# Editing an antibody Fv against a 4Fe-4S ferredoxin-type protein

The starting design is an antibody Fv that rests both its chains on a 4Fe-4S ferredoxin-type domain-containing protein from Candidatus Schekmanbacteria.

Target: MEAIPVKQTQIAILEDNCVGCGECVKYCPMSVFEVVNRKAVPIDQDICLECGTCIRNCPEKAIRIAGLDEEGITIKEQSHITH

Starting design: VH: QVQLPESGPRLVKPSETLSLTCSVSGESSLIRRYNLTWIRQHPGKGLEWIGNIIGKRYPNYSPSLKTRLTISIDTSKNQFYLRLNSATAADTAVYYCARKGGRSRRKRRHYYWTAVWGQGTTVTVSS VL: DIVMTQSPLSLPVTPGEPASISCRSSQSLVVYNGYNFIDWYLQKPGQSPQLLIYLDSFRASGVPDRFSGSGSGTYFTLKISRVEAEDVGVYYCMQKLYIPHTFGQGTKVEIK

Structure prediction before any mutation:
């Protein structure tokens, strides 16, 4: 058990909301984000562990992650859809 | 092999600014995508996280040091810096820099979290 | 700030015997998908710290199989199945879910 399996987490940035403040970069424990041209960009989605920290710390509520609600908490009914 | 030598003055007078440089060398040394961290260790004590910088421009600071602390980066030199204003004797410690994160070229199927630490440099704040 | 409390603070060992170090956090470090955001470090005498275990149970590259981590929520354990003389030093847990990142006090492992 030397490594975490990589999978592609689906992260969406609501660009109309995002102001490029960099809070998601600061708080993501897996360093998934970068700010490019004043917008957040998920540059490393395959290492995201879906902790929801970026959603909760985004002051403009600009981040969505498939399977997580607007508070960054797992949506159990939707998690069963993926088998 | 990646190395992170720390450099800067070893003796700092009270009220002066403590300034350290961490130089990242070896491998590709692409530091802009890593968590670049400063940690210190007071004499005979444990480790204290003091701050980091991620993605070139996004520092985090320990709340106890935030008003005196600046962490910055120069990606063209592969260096990042610690600046702690208004030093006191309580700032006497071994200062470590570290590169933390998982950007590894062998990661298509598996992710590794890595952490490489410098050798540490002792800073004494004394008259 | 999240307080990390290690036990024991001093752990004398005999080579070949198992060792166990616990770390308790003042808040949960588990996320909804089951990962625990805690790392373990070893600082050997006269050296800088080195990463042993990340995210509770994953060994860093080059770390021997005798090291293992486990835990849940607020309670975490580092185990050494058979201590070797080279394993002496101070062991630290560290949480990385909340800013500021915080370390435990350290556990000094030494040969008795």
């Amino acid at each position: 058990m030397e490594a975490i399996p990589v999978k592609q987490t689906q992260i969406a940035i609501l660009e109309d909301n995002c102001v490029g403040c960099g809070e998601c970069v600061k708080y993501c424990p897996m360093s998934v984000f970068e700010v490019v041209n004043r917008k957040a960009v998920p540059i490393d989605q395959d290492i995201c562990l879906e902790c929801g920290t970026c959603i909760r710390n985004c002051p403009e509520k600009a981040i969505r992650i498939a399977g997580l609600d607007e508070e960054g908490i797992t949506i159990k009914e939707q998690s069963h859809i993926t088998h | 092999q990646v190395q992170l030598p720390e450099s800067g003055p070893r003796l700092v007078k009270p009220s002066e600014t403590l300034s350290l440089t961490c130089s990242v060398s070896g491998e590709s040394s692409l530091i802009r995508r890593y968590n670049l961290t400063w940690i210190r260790q007071h004499p005979g004590k444990g480790l204290e996280w003091i701050g980091n910088i991620i993605g070139k421009r996004y520092p985090n600071y320990s709340p106890s040091l935030k008003t005196r602390l600046t962490i910055s980066i120069d990606t063209s030199k592969n260096q990042f810096y610690l600046r702690l204003n208004s030093a006191t004797a309580a700032d006497t410690a071994v200062y470590y820099c570290a590169r933390k994160g998982g950007r590894s070229r062998r990661k298509r199927r598996h992710y590794y979290w890595t952490a490489v630490w410098g050798q540490g440099t002792t800073v004494t704040v004394s008259s | 700030d999240i307080v990390m409390t290690q036990s024991p603070l001093s752990l004398p060992v005999t080579p070949g015997e198992p060792a166990s170090i616990s770390c308790r956090s003042s808040q949960s470090l588990v996320v909804y998908n089951g990962y625990n955001f805690i790392d373990w470090y070893l600082q050997k005498p006269g050296q800088s710290p080195q990463l042993l275990i990340y995210l509770d149970s994953f060994r860093a590259s080059g770390v021997p199989d005798r090291f293992s981590g486990s835990g849940s929520g607020t309670y975490f354990t580092l185990k050494i199945s058979r201590v070797e003389a080279e394993d002496v030093g101070v062991y630290y847990c560290m949480q990385k879910l909340y800013i500021p990142h915080t370390f435990g006090q350290g556990t000094k492992v030494e040969i008795k």

Every structure and effect on binding here is computed, not measured. Numbering is sequential along each chain. Binder residues are marked heavy or light, and all others are the target's.

Heavy CDR-H3 pairs backbone to backbone with the target's N-terminal segment at Ile4 and Val6. Heavy CDR-H2 lies against Gly22, Val25 and Lys26, while light CDR-L1 covers Pro29, Met30, Leu49 and Cys51. Each variant is built on, and compared with, the best design so far, called the reference.

## Heavy arginine 33 to tyrosine, tyrosine 58 to isoleucine, arginine 109 to lysine

This variant is predicted to bind far more weakly. In the reference, heavy Tyr58 covers Gly22, Val25 and Val35, heavy Arg109 pairs with the Val6 backbone, and heavy Arg33 only grazes the target. The variant cannot be placed reliably, so the cause stays open.

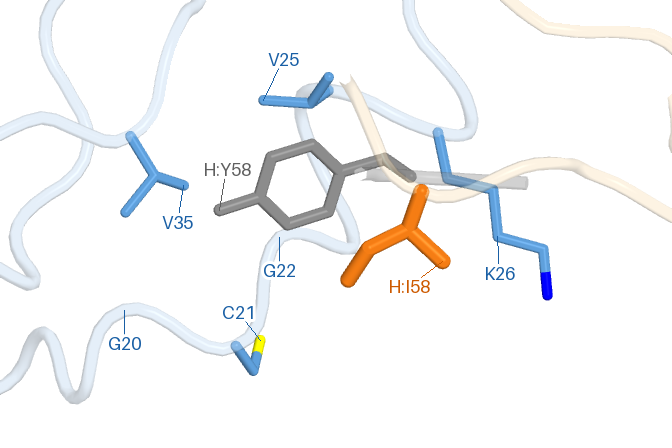
Heavy tyrosine 58 to isoleucine, with the old side chain gray, the new one orange, and target residues including Gly22, Val25 and Val35 blue. In every panel, a dashed line is a polar contact in that particular model; only those that persist from model to model count as bonds in the text.

## Heavy tyrosine 58 to serine; light phenylalanine 37 to tryptophan, phenylalanine 58 to tyrosine

The predicted loss is large, and no dependable pose emerges. Serine removes the ring over Val25, while tryptophan may crowd the seat of light Phe37 among Pro29, Met30, Leu49 and Cys51. Neither idea is tested alone.

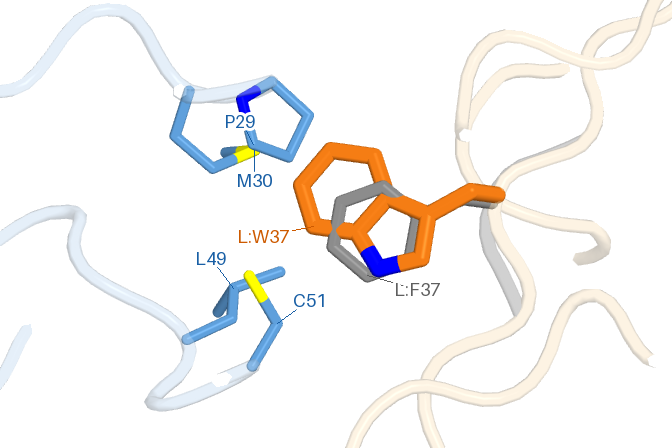
Light phenylalanine 37 to tryptophan, overlaid on the reference pose beside Pro29, Met30, Leu49 and Cys51.

## Heavy histidine 110 to serine

The edit is predicted to be beneficial and is carried forward. Histidine at this CDR-H3 position leans on Ala3, whereas serine only brushes Ala3 through Val6. Light Asn33 also loses its hydrogen bond to the Leu49 backbone, so the contacts do not explain the gain.

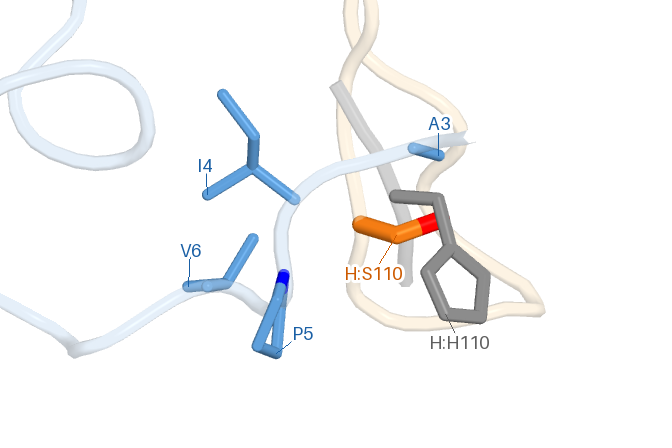
Heavy histidine 110 to serine beside Ala3, Ile4, Pro5 and Val6.

## Heavy glycine 102 to histidine, tyrosine 111 to phenylalanine; light phenylalanine 58 to tyrosine

A predicted gain makes this variant the reference. Where glycine has no stable contact, heavy His102 hydrogen-bonds to Asp44 and rests on Ile47. Heavy Phe111 keeps Ile4 and Ile47 and trades Asp46 for Met30 and Leu49, nonpolar neighbours that suit a ring without a hydroxyl. Light Tyr58 touches the same residues as before. The heavy edits seem the likelier contributors, but neither is isolated.

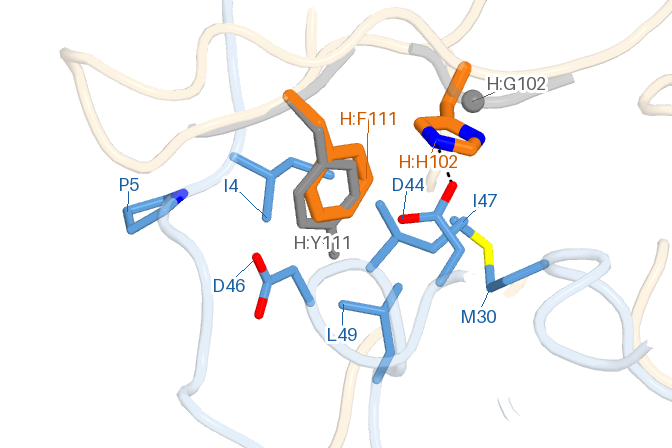
Heavy tyrosine 111 to phenylalanine and glycine 102 to histidine near Ile4, Met30, Asp44 and Ile47.

## Heavy proline 59 to tyrosine; light tyrosine 54 to lysine, leucine 97 to valine

These edits are predicted to be strongly deleterious. In the reference, light Tyr54 meets Ile4 and the Glu2 backbone, light Leu97 touches Cys51, and heavy Pro59 skims Lys26. A charge beside Ile4 could be costly, but the variant has no trustworthy pose to check.

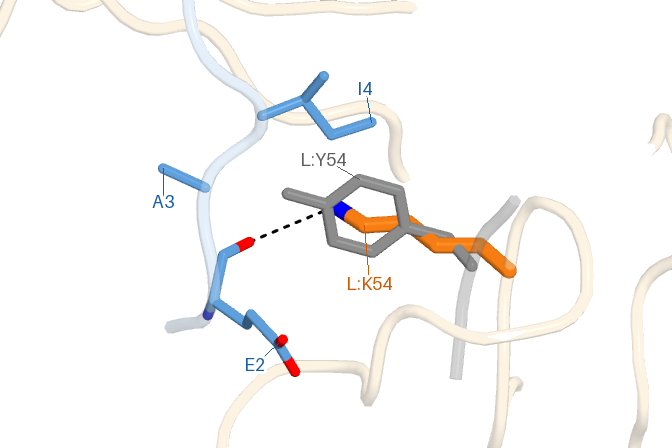
Light tyrosine 54 to lysine beside Glu2, Ala3 and Ile4.

## Light tyrosine 35 to histidine, phenylalanine 37 to leucine, leucine 55 to proline

Much weaker binding is predicted. Light His35 gives up Ile4, light Leu37 gives up Met30 and Cys51, and light Pro55 hardly reaches the target. CDR-H3 also loses its backbone pairing with Ile4 and Val6, suggesting that light-chain packing helps hold that segment in place.

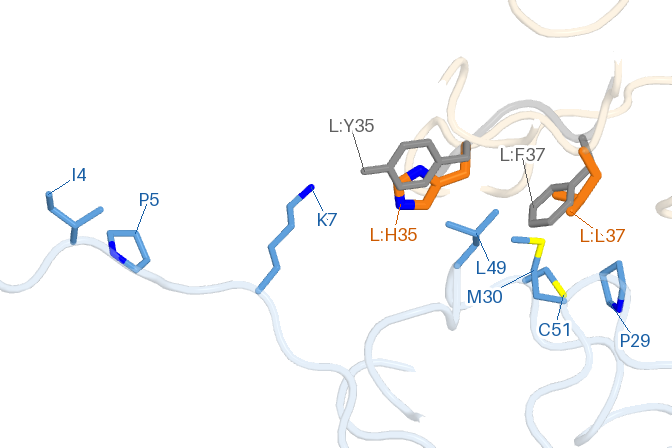
Light phenylalanine 37 to leucine and tyrosine 35 to histidine near Ile4, Met30, Leu49 and Cys51.

## Heavy isoleucine 54 to threonine, tyrosine 112 to phenylalanine; light tyrosine 35 to phenylalanine

The result is a predicted loss. Heavy Thr54 keeps Val25 but lets go of Lys26. Heavy Phe112 retains Met1 and Ala3 and adds Glu2, and light Phe35 retains Ile4 and Leu49. Thinner packing on the helix may matter, as may the missing tyrosine hydroxyls.

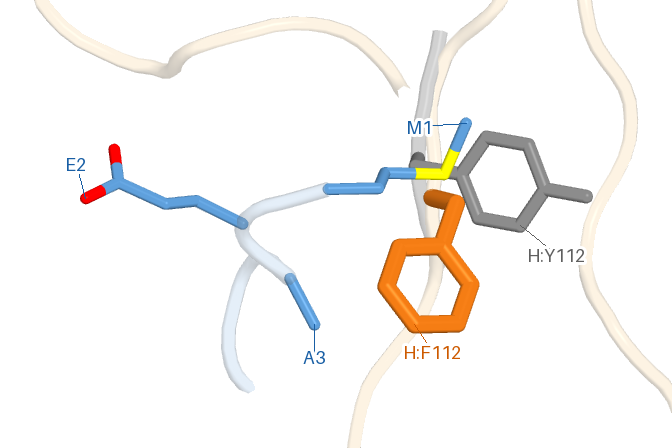
Heavy tyrosine 112 to phenylalanine beside Met1, Glu2 and Ala3.

## Heavy tyrosine 58 to phenylalanine, serine 104 to arginine; light tyrosine 32 to arginine

This variant is predicted to bind more tightly and becomes the reference. Heavy Ser104 has no lasting contact, but arginine forms salt bridges with Asp44 and Asp46. Light Tyr32 lies on Ile73 and Thr74, while arginine keeps Thr74, pairs with Glu50 and hydrogen-bonds to the Ala66 backbone. Heavy Phe58 packs as tyrosine does.

Elsewhere, light Tyr35 gains a hydrogen bond to Lys7 and heavy His102 loses its bond to Asp44. Matching the target's acidic groups plausibly drives the gain, though the edits arrive together.

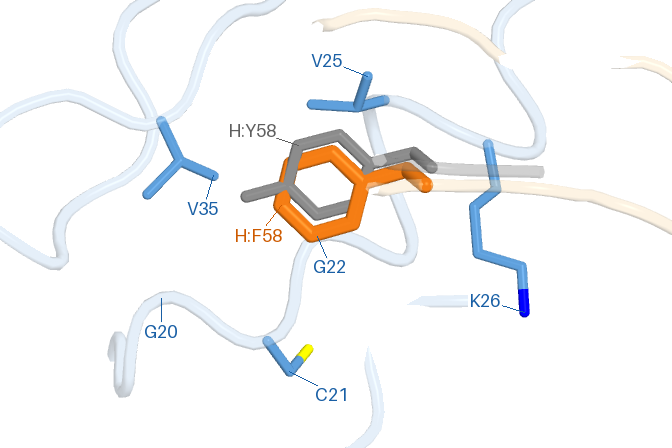
Heavy tyrosine 58 to phenylalanine beside Gly22, Val25, Lys26 and Val35.

## Heavy asparagine 35 to threonine, phenylalanine 58 to isoleucine; light arginine 32 to phenylalanine

A large predicted loss follows. Light Phe32 settles on Ile73 and Thr74, forfeiting the Glu50 salt bridge, and heavy Ile58 holds only Val25 of the patch the ring covers. A new hydrogen bond from heavy Thr35 to Ser31 apparently cannot compensate.

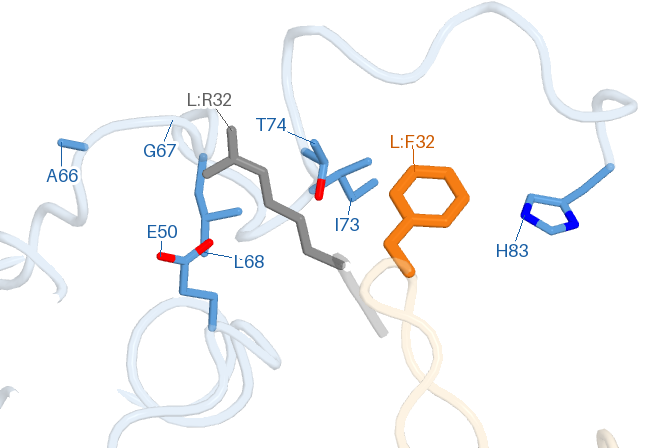
Light arginine 32 to phenylalanine near Glu50, Ala66, Ile73 and Thr74.

## Heavy arginine 104 to histidine

This single edit is predicted to be deleterious. Histidine hydrogen-bonds to Asp44 and touches Asp46, but the salt bridges disappear. Since histidine is shorter and mostly uncharged, these aspartates appear to prefer a long, positive partner.

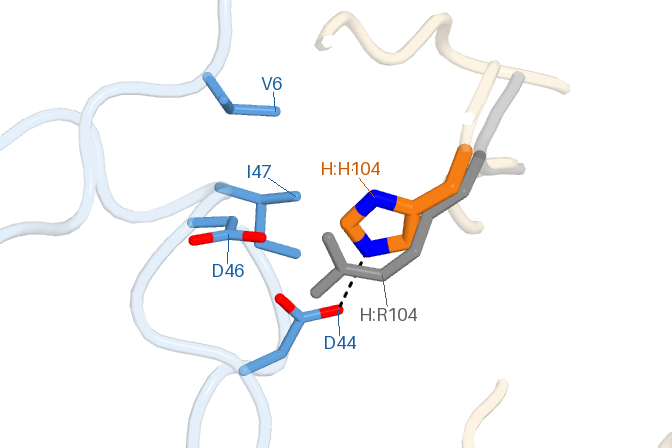
Heavy arginine 104 to histidine beside Asp44 and Asp46.

## Heavy asparagine 60 to tyrosine; light tyrosine 54 to histidine, arginine 59 to asparagine

The variant is predicted to bind much more weakly. Heavy Tyr60 loses the hydrogen bond to the Lys26 backbone, light His54 that to the Glu2 backbone, and light Asn59 the salt bridge with Glu2. This variant alone cannot tell which loss matters.

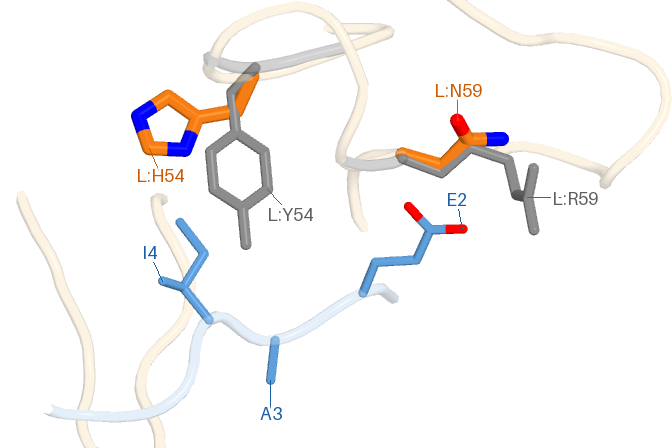
Light arginine 59 to asparagine and tyrosine 54 to histidine beside Glu2, Ala3 and Ile4.

## Heavy serine 110 to alanine, phenylalanine 111 to asparagine; light tyrosine 58 to leucine

Together these bring a large predicted loss. Heavy Asn111 gains a hydrogen bond to Asp46 but leaves Val6 and Met30, and heavy Arg109 no longer pairs with Val6. Light Leu58 loses Ile4, while heavy Ala110 remains marginal. A small polar group seems a poor substitute for the CDR-H3 ring.

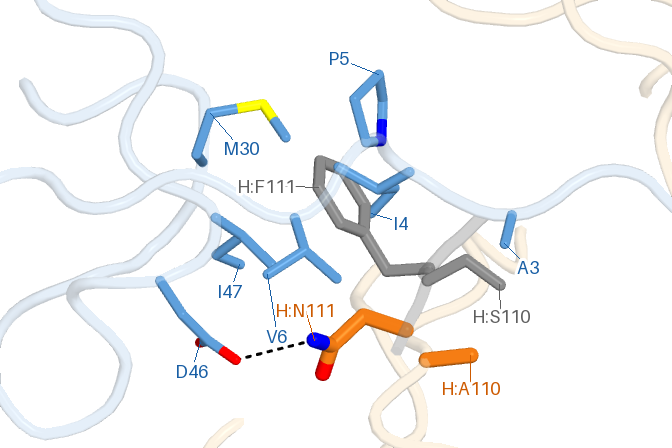
Heavy phenylalanine 111 to asparagine and serine 110 to alanine near Ile4, Val6, Met30 and Asp46.

## Heavy phenylalanine 58 to tyrosine; light arginine 59 to phenylalanine, serine 61 to asparagine

The combination is predicted to be neutral, and the reference stands. Heavy Tyr58 covers the same patch, and light Asn61 still touches Met1. Light Phe59 keeps its backbone hydrogen bonds to Glu2 without the salt bridge, which therefore looks dispensable.

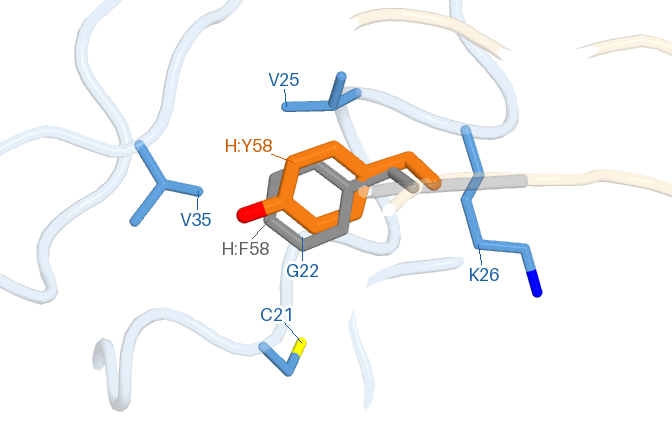
Heavy phenylalanine 58 to tyrosine beside Gly22, Val25, Lys26 and Val35.

## Heavy phenylalanine 58 to glycine, asparagine 60 to glutamate; light arginine 59 to phenylalanine

Binding is predicted to be far weaker. Heavy Gly58 and heavy Glu60 merely graze Lys26, losing the ring's packing and the hydrogen bond to the backbone. Light Phe59 behaves as in the preceding neutral variant, which points to the CDR-H2 edits.

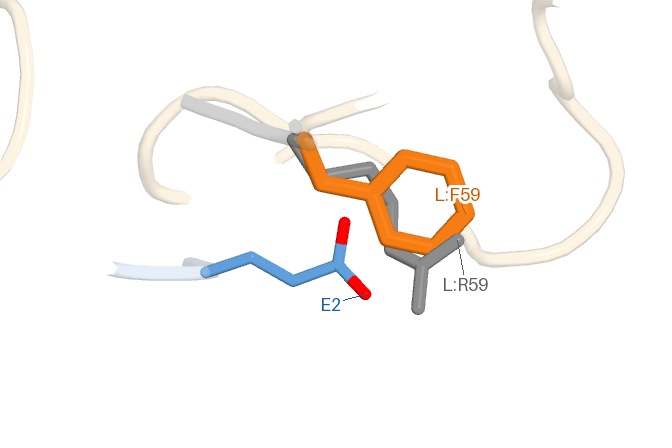
Light arginine 59 to phenylalanine beside Glu2.

## Heavy phenylalanine 111 to serine; light phenylalanine 37 to leucine, tyrosine 58 to tryptophan

Here the predicted loss is large. Heavy Ser111 keeps its backbone bond to Ile4 but none of the packing, and light Leu37 again leaves Met30 and Cys51. Light Trp58 adds Ala3, probably too little to offset stripping these rings from Met30.

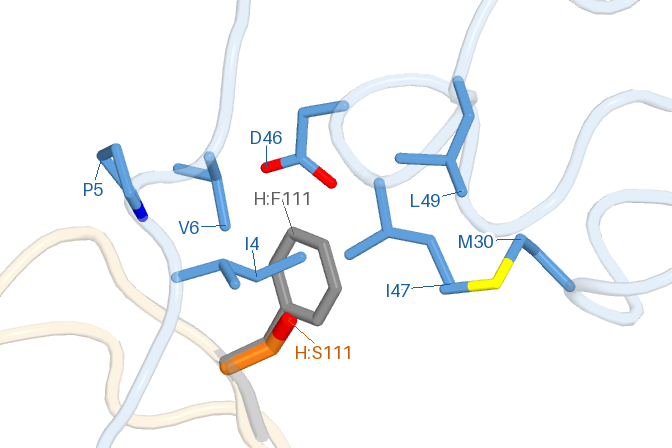
Heavy phenylalanine 111 to serine near Ile4, Val6, Met30 and Ile47.

## Light tyrosine 54 to phenylalanine

This framework edit is predicted to be neutral and is not kept. The hydrogen bond to the Glu2 backbone goes and contact with Ile4 fades, so the hydroxyl seems to contribute little.

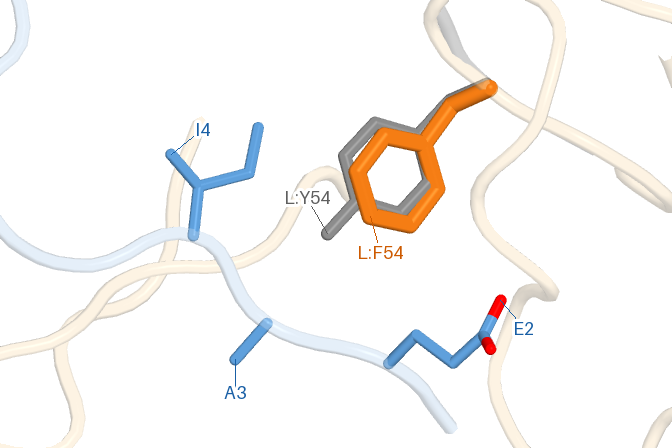
Light tyrosine 54 to phenylalanine beside Glu2, Ala3 and Ile4.

## Heavy arginine 104 to tyrosine, phenylalanine 111 to valine; light arginine 59 to alanine

The set is predicted to be strongly deleterious. Heavy Tyr104 exchanges the salt bridges for a hydrogen bond to Asp44 and contact with Val6 and Ile47. Heavy Val111 is nonpolar but falls short of Val6 and Met30. Light Ala59 loses the Glu2 salt bridge yet keeps the backbone bonds, making the heavy edits the likelier cause.

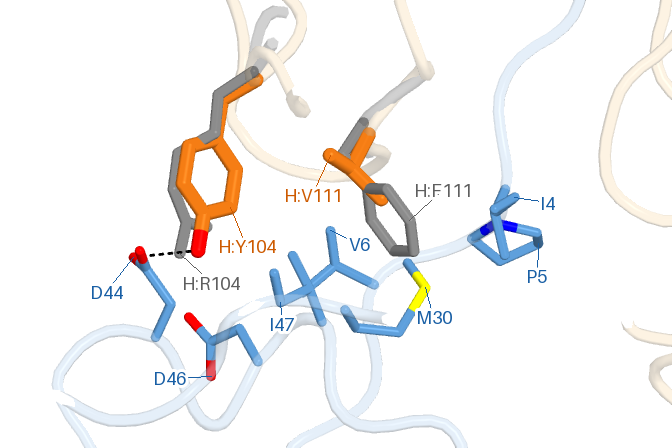
Heavy phenylalanine 111 to valine and arginine 104 to tyrosine near Val6, Met30, Asp44 and Asp46.

## What this target wants from a binder

The best design carries heavy Phe58, His102, Arg104, Ser110 and Phe111, with light Arg32 and Tyr58. It is predicted to bind far more tightly than the start.

Final design: VH: QVQLPESGPRLVKPSETLSLTCSVSGESSLIRRYNLTWIRQHPGKGLEWIGNIIGKRFPNYSPSLKTRLTISIDTSKNQFYLRLNSATAADTAVYYCARKGHRRRRKRRSFYWTAVWGQGTTVTVSS VL: DIVMTQSPLSLPVTPGEPASISCRSSQSLVVRNGYNFIDWYLQKPGQSPQLLIYLDSYRASGVPDRFSGSGSGTYFTLKISRVEAEDVGVYYCMQKLYIPHTFGQGTKVEIK

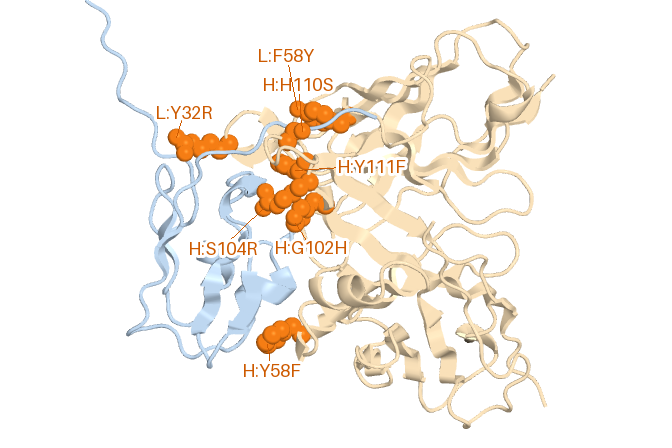
The final complex, with the target pale blue, the binder pale orange, and side chains that differ from the start as orange spheres.

The predictions favor aromatic rings on the target's nonpolar surfaces: heavy Phe111 among Ile4, Val6, Met30 and Ile47, light Phe37 over Pro29, Met30, Leu49 and Cys51, and phenylalanine or tyrosine at heavy 58 against Gly22 and Val25. Around these they favor long, positive side chains, with heavy Arg104 facing Asp44 and Asp46 and light Arg32 facing Glu50. They also prefer serine to histidine at heavy 110. Of these preferences, only those at heavy 104 and 110 rest on single edits.

The favored designs preserve the CDR-H3 backbone pairing with Ile4 and Val6, and the hydrogen bond from heavy Asn60 to Lys26. Side-chain bonds to Glu2 appear optional. What the predictions disfavor is replacing the central rings with smaller residues, polar or not, and removing the positive charges that face Asp44, Asp46 and Glu50.